Side-chain changes in a minibinder against a GCN5-related N-acetyltransferase

The starting design is a 64-residue minibinder, modelled with its N-terminal loop and first helix lying against a GCN5-related N-acetyltransferase from Nocardiopsis. All structures here, and all verdicts on whether a change helps or harms binding, are computed rather than measured.

Target sequence: MLIRTAVPEDGPAVADVEVRSWRAAYPGIVPQDYLDAMDAAERGARWSDWIAGAARPGAELLLAEDGAGVVAFACFAPVEEGGEGAGGTAGPCELEAFFSVPETWGSGVNRRLIADVHRAVAGAGYGEAVLWVLRDNPRARRFYAAHGWEADGAVTEEGPLNGAVLPRLRYRRGF

Starting design: QKFNLSEYLNDYELWEFSLWLIKKMMREEGITDKEEIRKILQEEYGIYSAKFDKIFEEAKKEVQ

A model of the two together, with the target as the first chain:
């Protein structure tokens, strides 16, 4: 298995991982008409554009590939409101996406990929990274905790119309 | 039956689904009112996002 920085020509392969992940993970949870309507070519063009834009300092998409093709990817970019981080990496980055195809579950691919994400984040000059995870997703929380991330106390409180709260916890890692 | 998407989807996934849905409502159903769309996302799909304003403006731009 090889982990490498994506180039814009990888957009279609990245989209294939994402679409397959959605279609495997979300039957019964996400409306089926959305899952059926997902357009891998359209999504791939958008990933190609993102990857081309990330050729700028501070953003990167990493992908994992094996003999069957691309099987996982992750991306990070400077925190969006961080116009204060003149020079690109003075503030934290955010791990914005992390997807793998279900066939790789339990194979160690995600462990390998997040290790290379950590190296790339540090190599880009960031001292810290953040991500957001649902409080009520213990599997994701255990995964990130096992890889050196910690809840930093920040919580999003996006109140639904009926007053229920679906909090997301910010996790942080130093480099 | 209602969905509870904010319960299951992360911020990236909520953005992608919401963007698709808003564009579909604008193009296919002629629903363009921002507050009506917000209400549909919340009440039909369980989508509660601090980024709704940004998603709505992006959808408007892509539909035009």
């Amino acid at each position: 298995m090889l982990i490498r920085t994506a180039v814009p020509e990888d957009g279609p392969a990245v989209a294939d991982v994402e679409v397959r992940s959605w279609r495997a993970a979300y039957p019964g949870i996400v409306p089926q008409d959305y899952l059926d309507a997902m357009d891998a070519a359209e999504r791939g063009a958008r990933w190609s554009d993102w990857i081309a834009g990330a050729a700028r300092p501070g953003a990167e998409l990493l992908l994992a590939e094996d003999g069957a093709g691309v099987v996982a990817f992750a991306c990070f970019a400077p925190v969006e409101e961080g116009g204060e981080g003149a020079g690109g990496t003075a503030g934290p980055c955010e791990l914005e996406a992390f997807f793998s195809v279900p066939e790789t579950w339990g194979s160690g691919v995600n462990r390998r990929l997040i290790a290379d994400v950590h190296r790339a984040v540090a190599g880009a000059g960031y001292g810290e990274a953040v991500l957001w995870v649902l409080r009520d997703n213990p599997r994701a929380r255990r995964f990130y905790a096992a890889h050196g991330w910690e809840a930093d106390g920040a919580v999003t409180e996006e109140g639904p119309l009926n007053g229920a709260v679906l909090p997301r916890l910010r996790y942080r890692r130093g480099f | 039956q209602k969905f509870n998407l904010s319960e299951y989807l992360n911020d990236y996934e909520l953005w992608e689904f919401s963007l698709w849905l808003i564009k579909k409502m604008m193009r296919e159903e002629g629903i363009t009112d921002k507050e009506e769309i917000r209400k549909i996302l919340q009440e039909e799909y369980g989508i509660y996002s601090a980024k709704f304003d940004k998603i709505f403006e992006e959808a408007k731009k892509e539909v035009q």

The binder's N-terminal loop covers a target loop that includes Tyr26, Ile29, Val30 and Pro31. Its first helix meets several of the target's aromatic side chains and arginines, while a later binder loop reaches the target around Pro160. Each mutant makes one change to the incumbent, the best design so far, and is compared with it.

Tyr12Gly removes a first-helix side chain that hydrogen bonds to the target's Glu18 and rests against its Trp47 and Phe99. The mutant ranks far worse, and the model cannot place it reliably. Glycine presumably forfeits both the packing and the hydrogen bond, and may also loosen the helix.

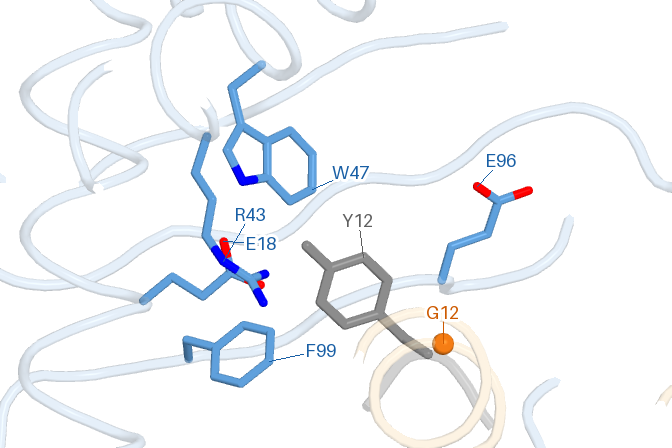
Tyr12Gly, with the old side chain in gray, the new residue in orange, and target residues including Glu18, Trp47 and Phe99 in blue. Here and below, any dashes link polar atoms that lie close in one sampled model; the discussion ignores those that don't recur across predictions.

Tyr12Arg replaces the same ring, next to the target's Glu18, with a long, positively charged side chain. This too is predicted to be severely damaging, with no dependable pose. Arginine could in principle pair with the glutamate, so the site probably needs the shape of the ring as well as a polar group.

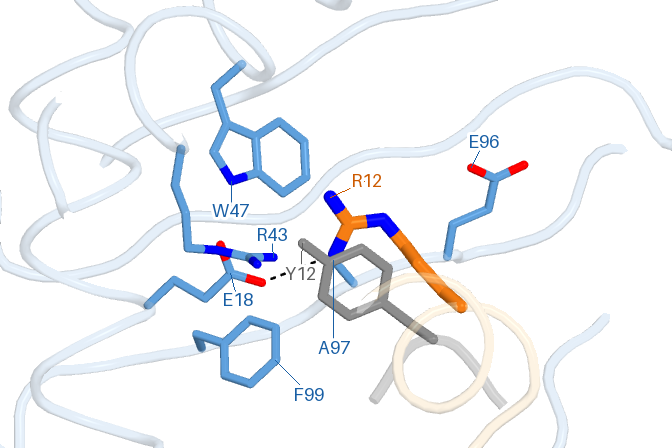
Tyr12Arg among the target's Glu18, Arg43, Trp47, Glu96 and Phe99.

Lys2Arg exchanges one positive residue for another at a binder loop position with no lasting target contact. The mutant is expected to be a weaker binder. Arginine finds no steady partner either, so the contacts do not explain the loss.

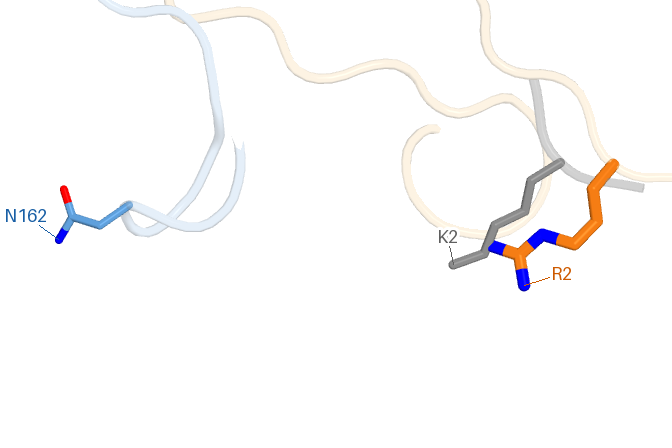
Lys2Arg shown with the target's Asn162.

Phe17Tyr adds a hydroxyl to a first-helix ring that lies against the target's Val30, Pro31 and Tyr34. By the model, the mutant is far less likely to bind, and its placement is uncertain. This largely nonpolar patch may offer the hydroxyl neither room nor a hydrogen-bonding partner.

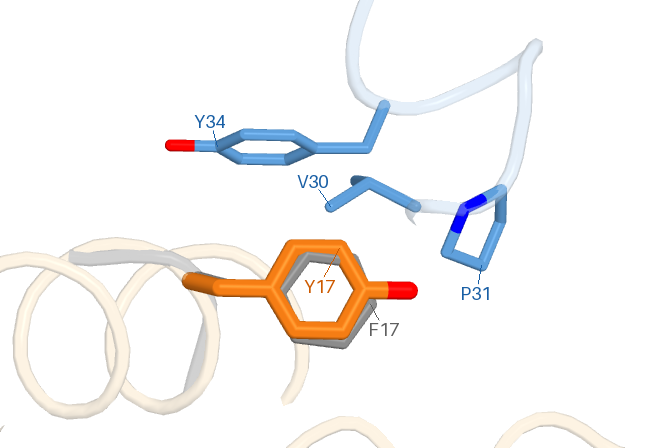
Phe17Tyr beside the target's Val30, Pro31 and Tyr34.

Glu13Leu replaces a first-helix glutamate that touches the target's Trp22, Tyr26 and Phe99 and hydrogen bonds to that tyrosine. It ranks far worse. No trustworthy complex emerges, but leucine cannot accept the hydrogen bond, which may matter more than offering these rings a greasy neighbor.

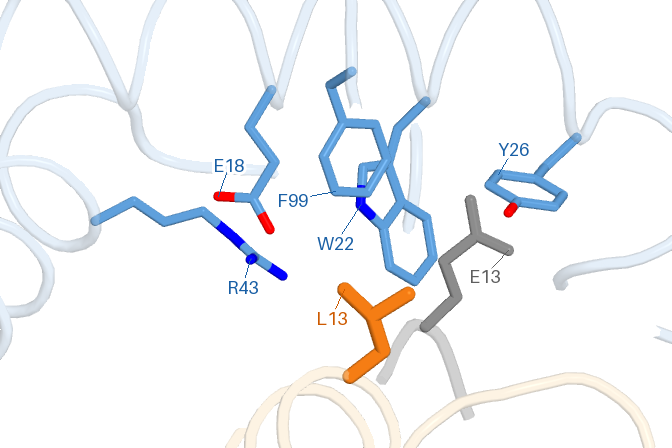
Glu13Leu with the target's Trp22, Tyr26 and Phe99.

Tyr48Lys alters the binder's later loop, where tyrosine lies over the target's Gly159, Pro160 and Leu161. The prediction is a much weaker binder with no settled pose. Aromatic rings stack well on proline and exposed backbone, and flexible lysine is probably a poor substitute for that flat face.

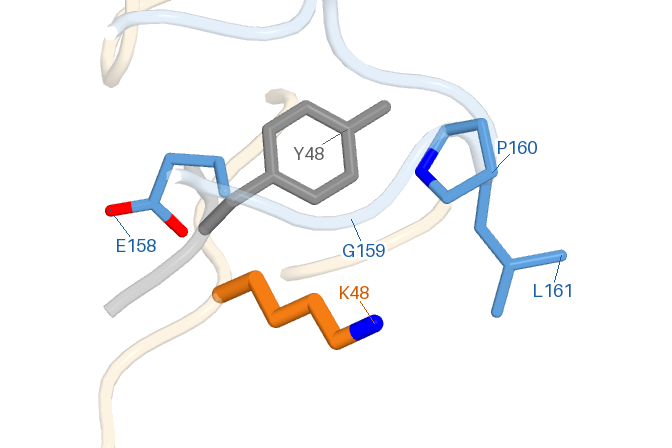
Tyr48Lys near the target stretch from Glu158 to Leu161.

Leu9Phe enlarges a binder loop residue that nestles among the target's Trp22, Tyr26 and Val30, with a backbone hydrogen bond to its Arg168. The change is predicted to be damaging. Its contacts cannot be read with confidence, though the rigid ring may be too bulky for the space leucine fills.

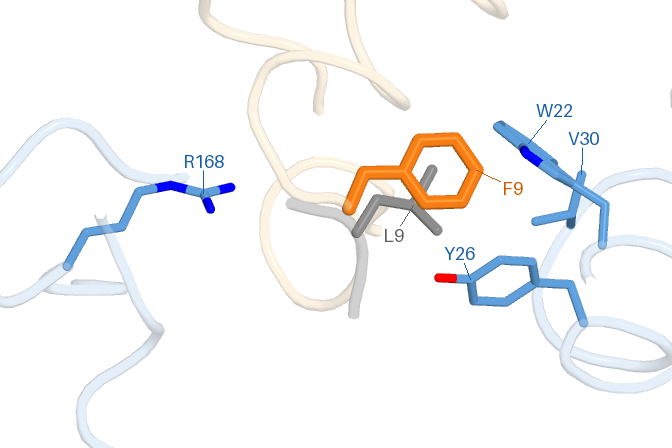
Leu9Phe amid the target's Trp22, Tyr26, Val30 and Arg168.

Leu19Met puts an unbranched side chain at a first-helix position that only grazes the target's Arg46. The mutant ranks better and becomes the incumbent, so Met19 is carried forward. Methionine makes no persistent target contact, leaving the gain unexplained by the interface.

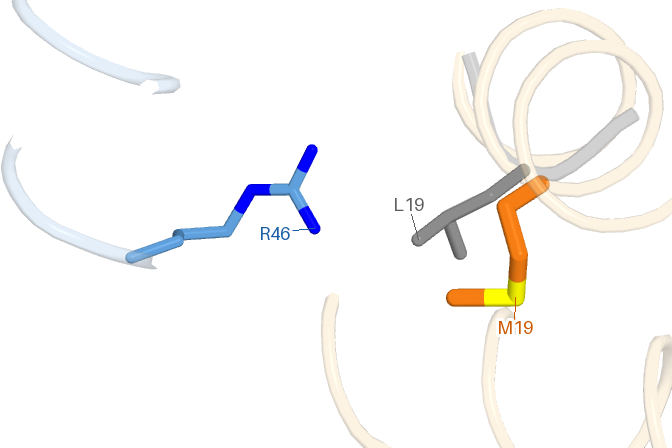
Leu19Met shown with the target's Arg46.

Phe3Val shrinks a binder loop residue that covers the target's Val30 and Pro31. A much weaker binder is expected, and no reliable pose results. Valine is probably too short to cover the proline as a ring does.

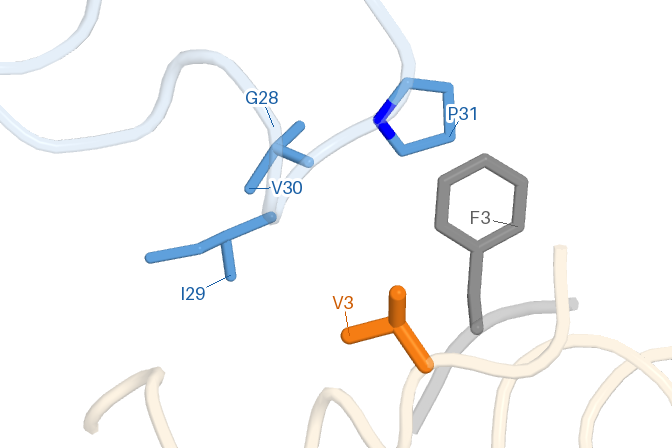
Phe3Val alongside the target loop from Gly28 to Pro31.

Leu9Tyr brings a hydroxyl-bearing ring to the leucine's place among the target's Trp22, Tyr26 and Val30. It ranks far worse than the incumbent and cannot be positioned with confidence. Both aromatic replacements lose, suggesting a site sized for leucine, where burying a hydroxyl may add a further cost.

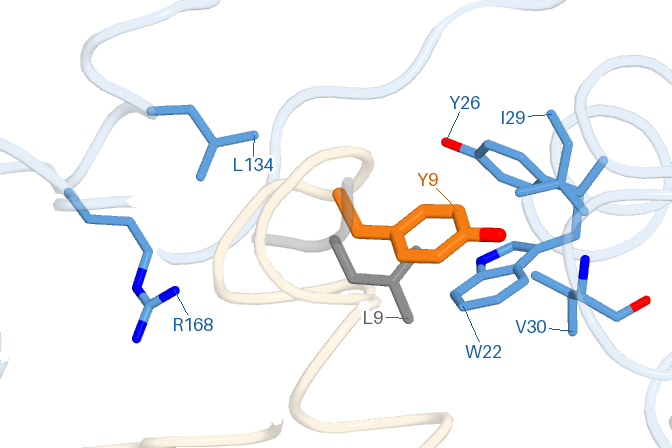
Leu9Tyr with the target's Trp22, Tyr26, Val30 and Leu134.

Tyr8Lys swaps a binder loop ring that leans on the target's Ile29 for a flexible, charged side chain. The change is predicted to be highly advantageous, and the incumbent becomes Tyr8Lys/Leu19Met. Lysine still lies against Ile29, presumably through its hydrocarbon stem. That suggests a ring is unnecessary here, but does not account for so large a gain.

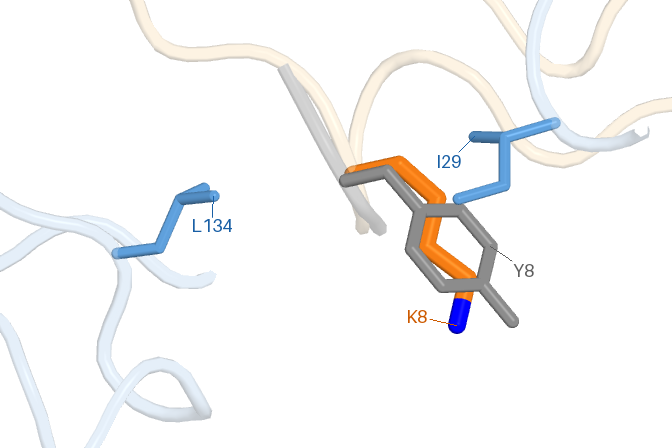
Tyr8Lys near the target's Ile29 and Leu134.

Phe17Ala cuts the side chain facing the target's Val30, Pro31 and Tyr34 down to a methyl group. The model finds this mutant far less likely to bind. Alanine merely brushes Tyr34 and reaches neither of the others, so lost nonpolar packing is the likely cause.

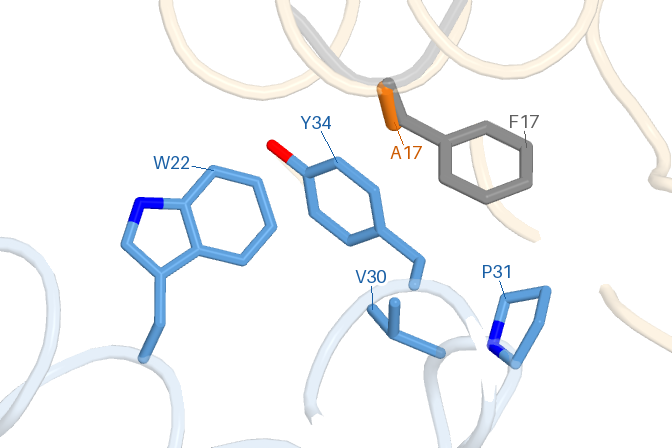
Phe17Ala opposite the target's Val30, Pro31 and Tyr34.

Leu14Gly removes a first-helix side chain that has only marginal contact with the target's Arg168. The mutant ranks far worse and has no convincing pose. So slight a contact hardly explains this; more plausibly, glycine destabilizes the helix or removes packing within the binder.

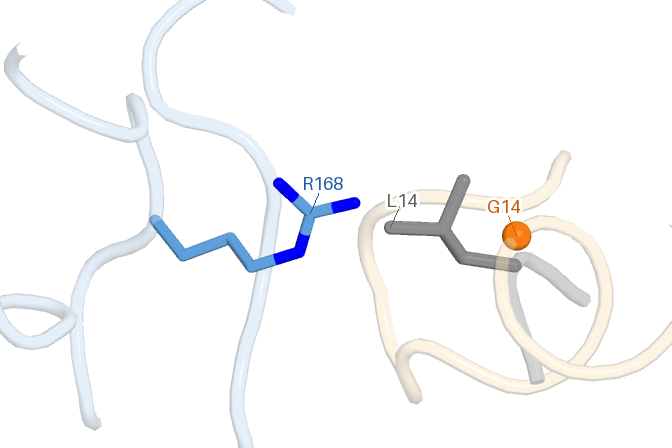
Leu14Gly laid onto the earlier design's pose, with the target's Arg168.

Phe17Ile offers the target's Val30, Pro31 and Tyr34 a branched aliphatic group in place of the ring. It is expected to be a weaker binder. Isoleucine keeps Pro31 and Tyr34 but misses Val30, and the binder's Leu9 loses touch with the target's Trp22. Partial filling of the site would explain a milder loss than with alanine.

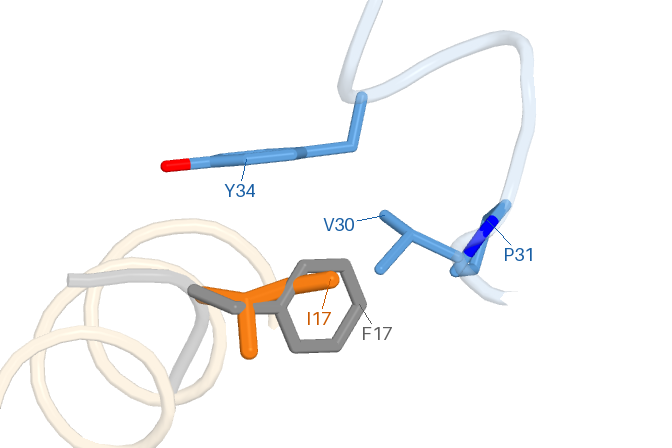
Phe17Ile beside the target's Val30, Pro31 and Tyr34.

Glu13Val replaces the glutamate that, in this incumbent, contacts the target's Trp22 and Tyr26 and hydrogen bonds to the latter. The change is predicted to be severely damaging, and the pose is unresolved. As with leucine, the missing hydrogen bond is a likely reason, perhaps compounded by valine's poor fit in helices.

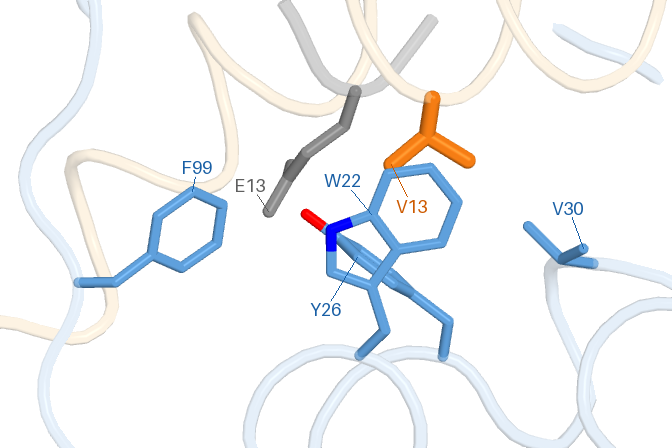
Glu13Val among the target's Trp22, Tyr26, Val30 and Phe99.

Trp20Met substitutes a slender chain for a first-helix indole spanning the target's Asp33, Tyr34 and Ala37. By the model, binding becomes far less likely, with no well-defined complex. Methionine probably cannot cover this helical surface as the broad ring does.

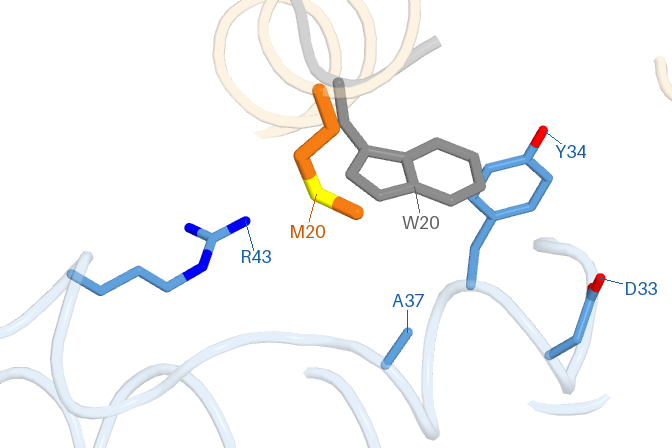
Trp20Met with the target's Asp33, Tyr34, Ala37 and Arg43.

Phe3Tyr adds a hydroxyl to the binder loop ring, which in the incumbent touches the target's Ile29, Val30 and Pro31. The mutant ranks better and takes over as incumbent. Tyrosine retains only the Pro31 contact. Taken with the valine result, this suggests that a ring on the proline matters, though the contacts do not reveal why the hydroxyl helps.

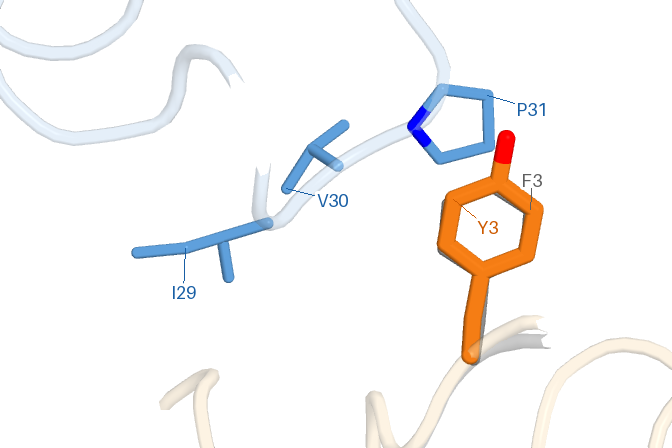
Phe3Tyr alongside the target's Ile29, Val30 and Pro31.

The best design of the series is Phe3Tyr/Tyr8Lys/Leu19Met. It ranks far better than the starting design, and its interface is predicted with confidence.

Final design: QKYNLSEKLNDYELWEFSMWLIKKMMREEGITDKEEIRKILQEEYGIYSAKFDKIFEEAKKEVQ

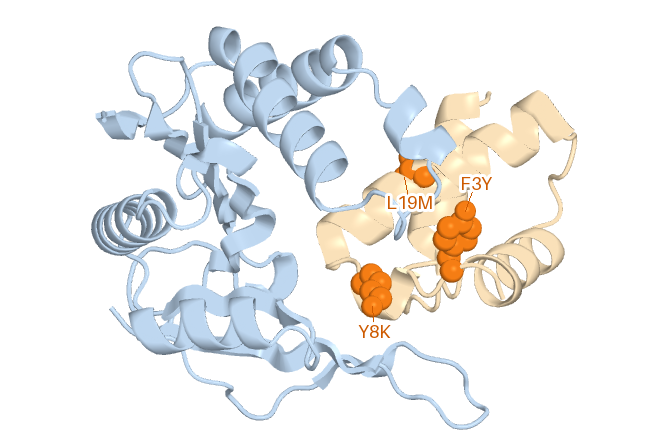
The whole final complex, with the target in pale blue, the binder in pale orange, and the Phe3Tyr/Tyr8Lys/Leu19Met side chains as orange spheres.

Against this target, the predictions favor a binder helix with closely fitted side chains. Tyr12 supplies a ring for the target's Trp47 and Phe99 and a hydrogen bond to its Glu18, while Glu13 supplies an acceptor for its Tyr26. Phe17 sets a plain aromatic ring against the target's Val30, Pro31 and Tyr34, and Trp20 spreads a broad one over the adjoining helix. Salt bridges from the binder's Asp11 to the target's Arg168, and from the binder's Glu16 to the target's Arg43 and Arg46, accompany these contacts, although no mutant tests them.

In the binder's loops, the predictions favor leucine over an aromatic at position 9, and rings at positions 3 and 48 against the target's Pro31 and Pro160, respectively. They prefer tyrosine to phenylalanine at 3, along with lysine at 2 and 8 and methionine at 19, for reasons the contacts leave open. They argue against giving up the rings at 3, 12, 17, 20 or 48, adding a hydroxyl at 17, making 13 aliphatic, and putting glycine in the first helix, even at position 14, which scarcely meets the target.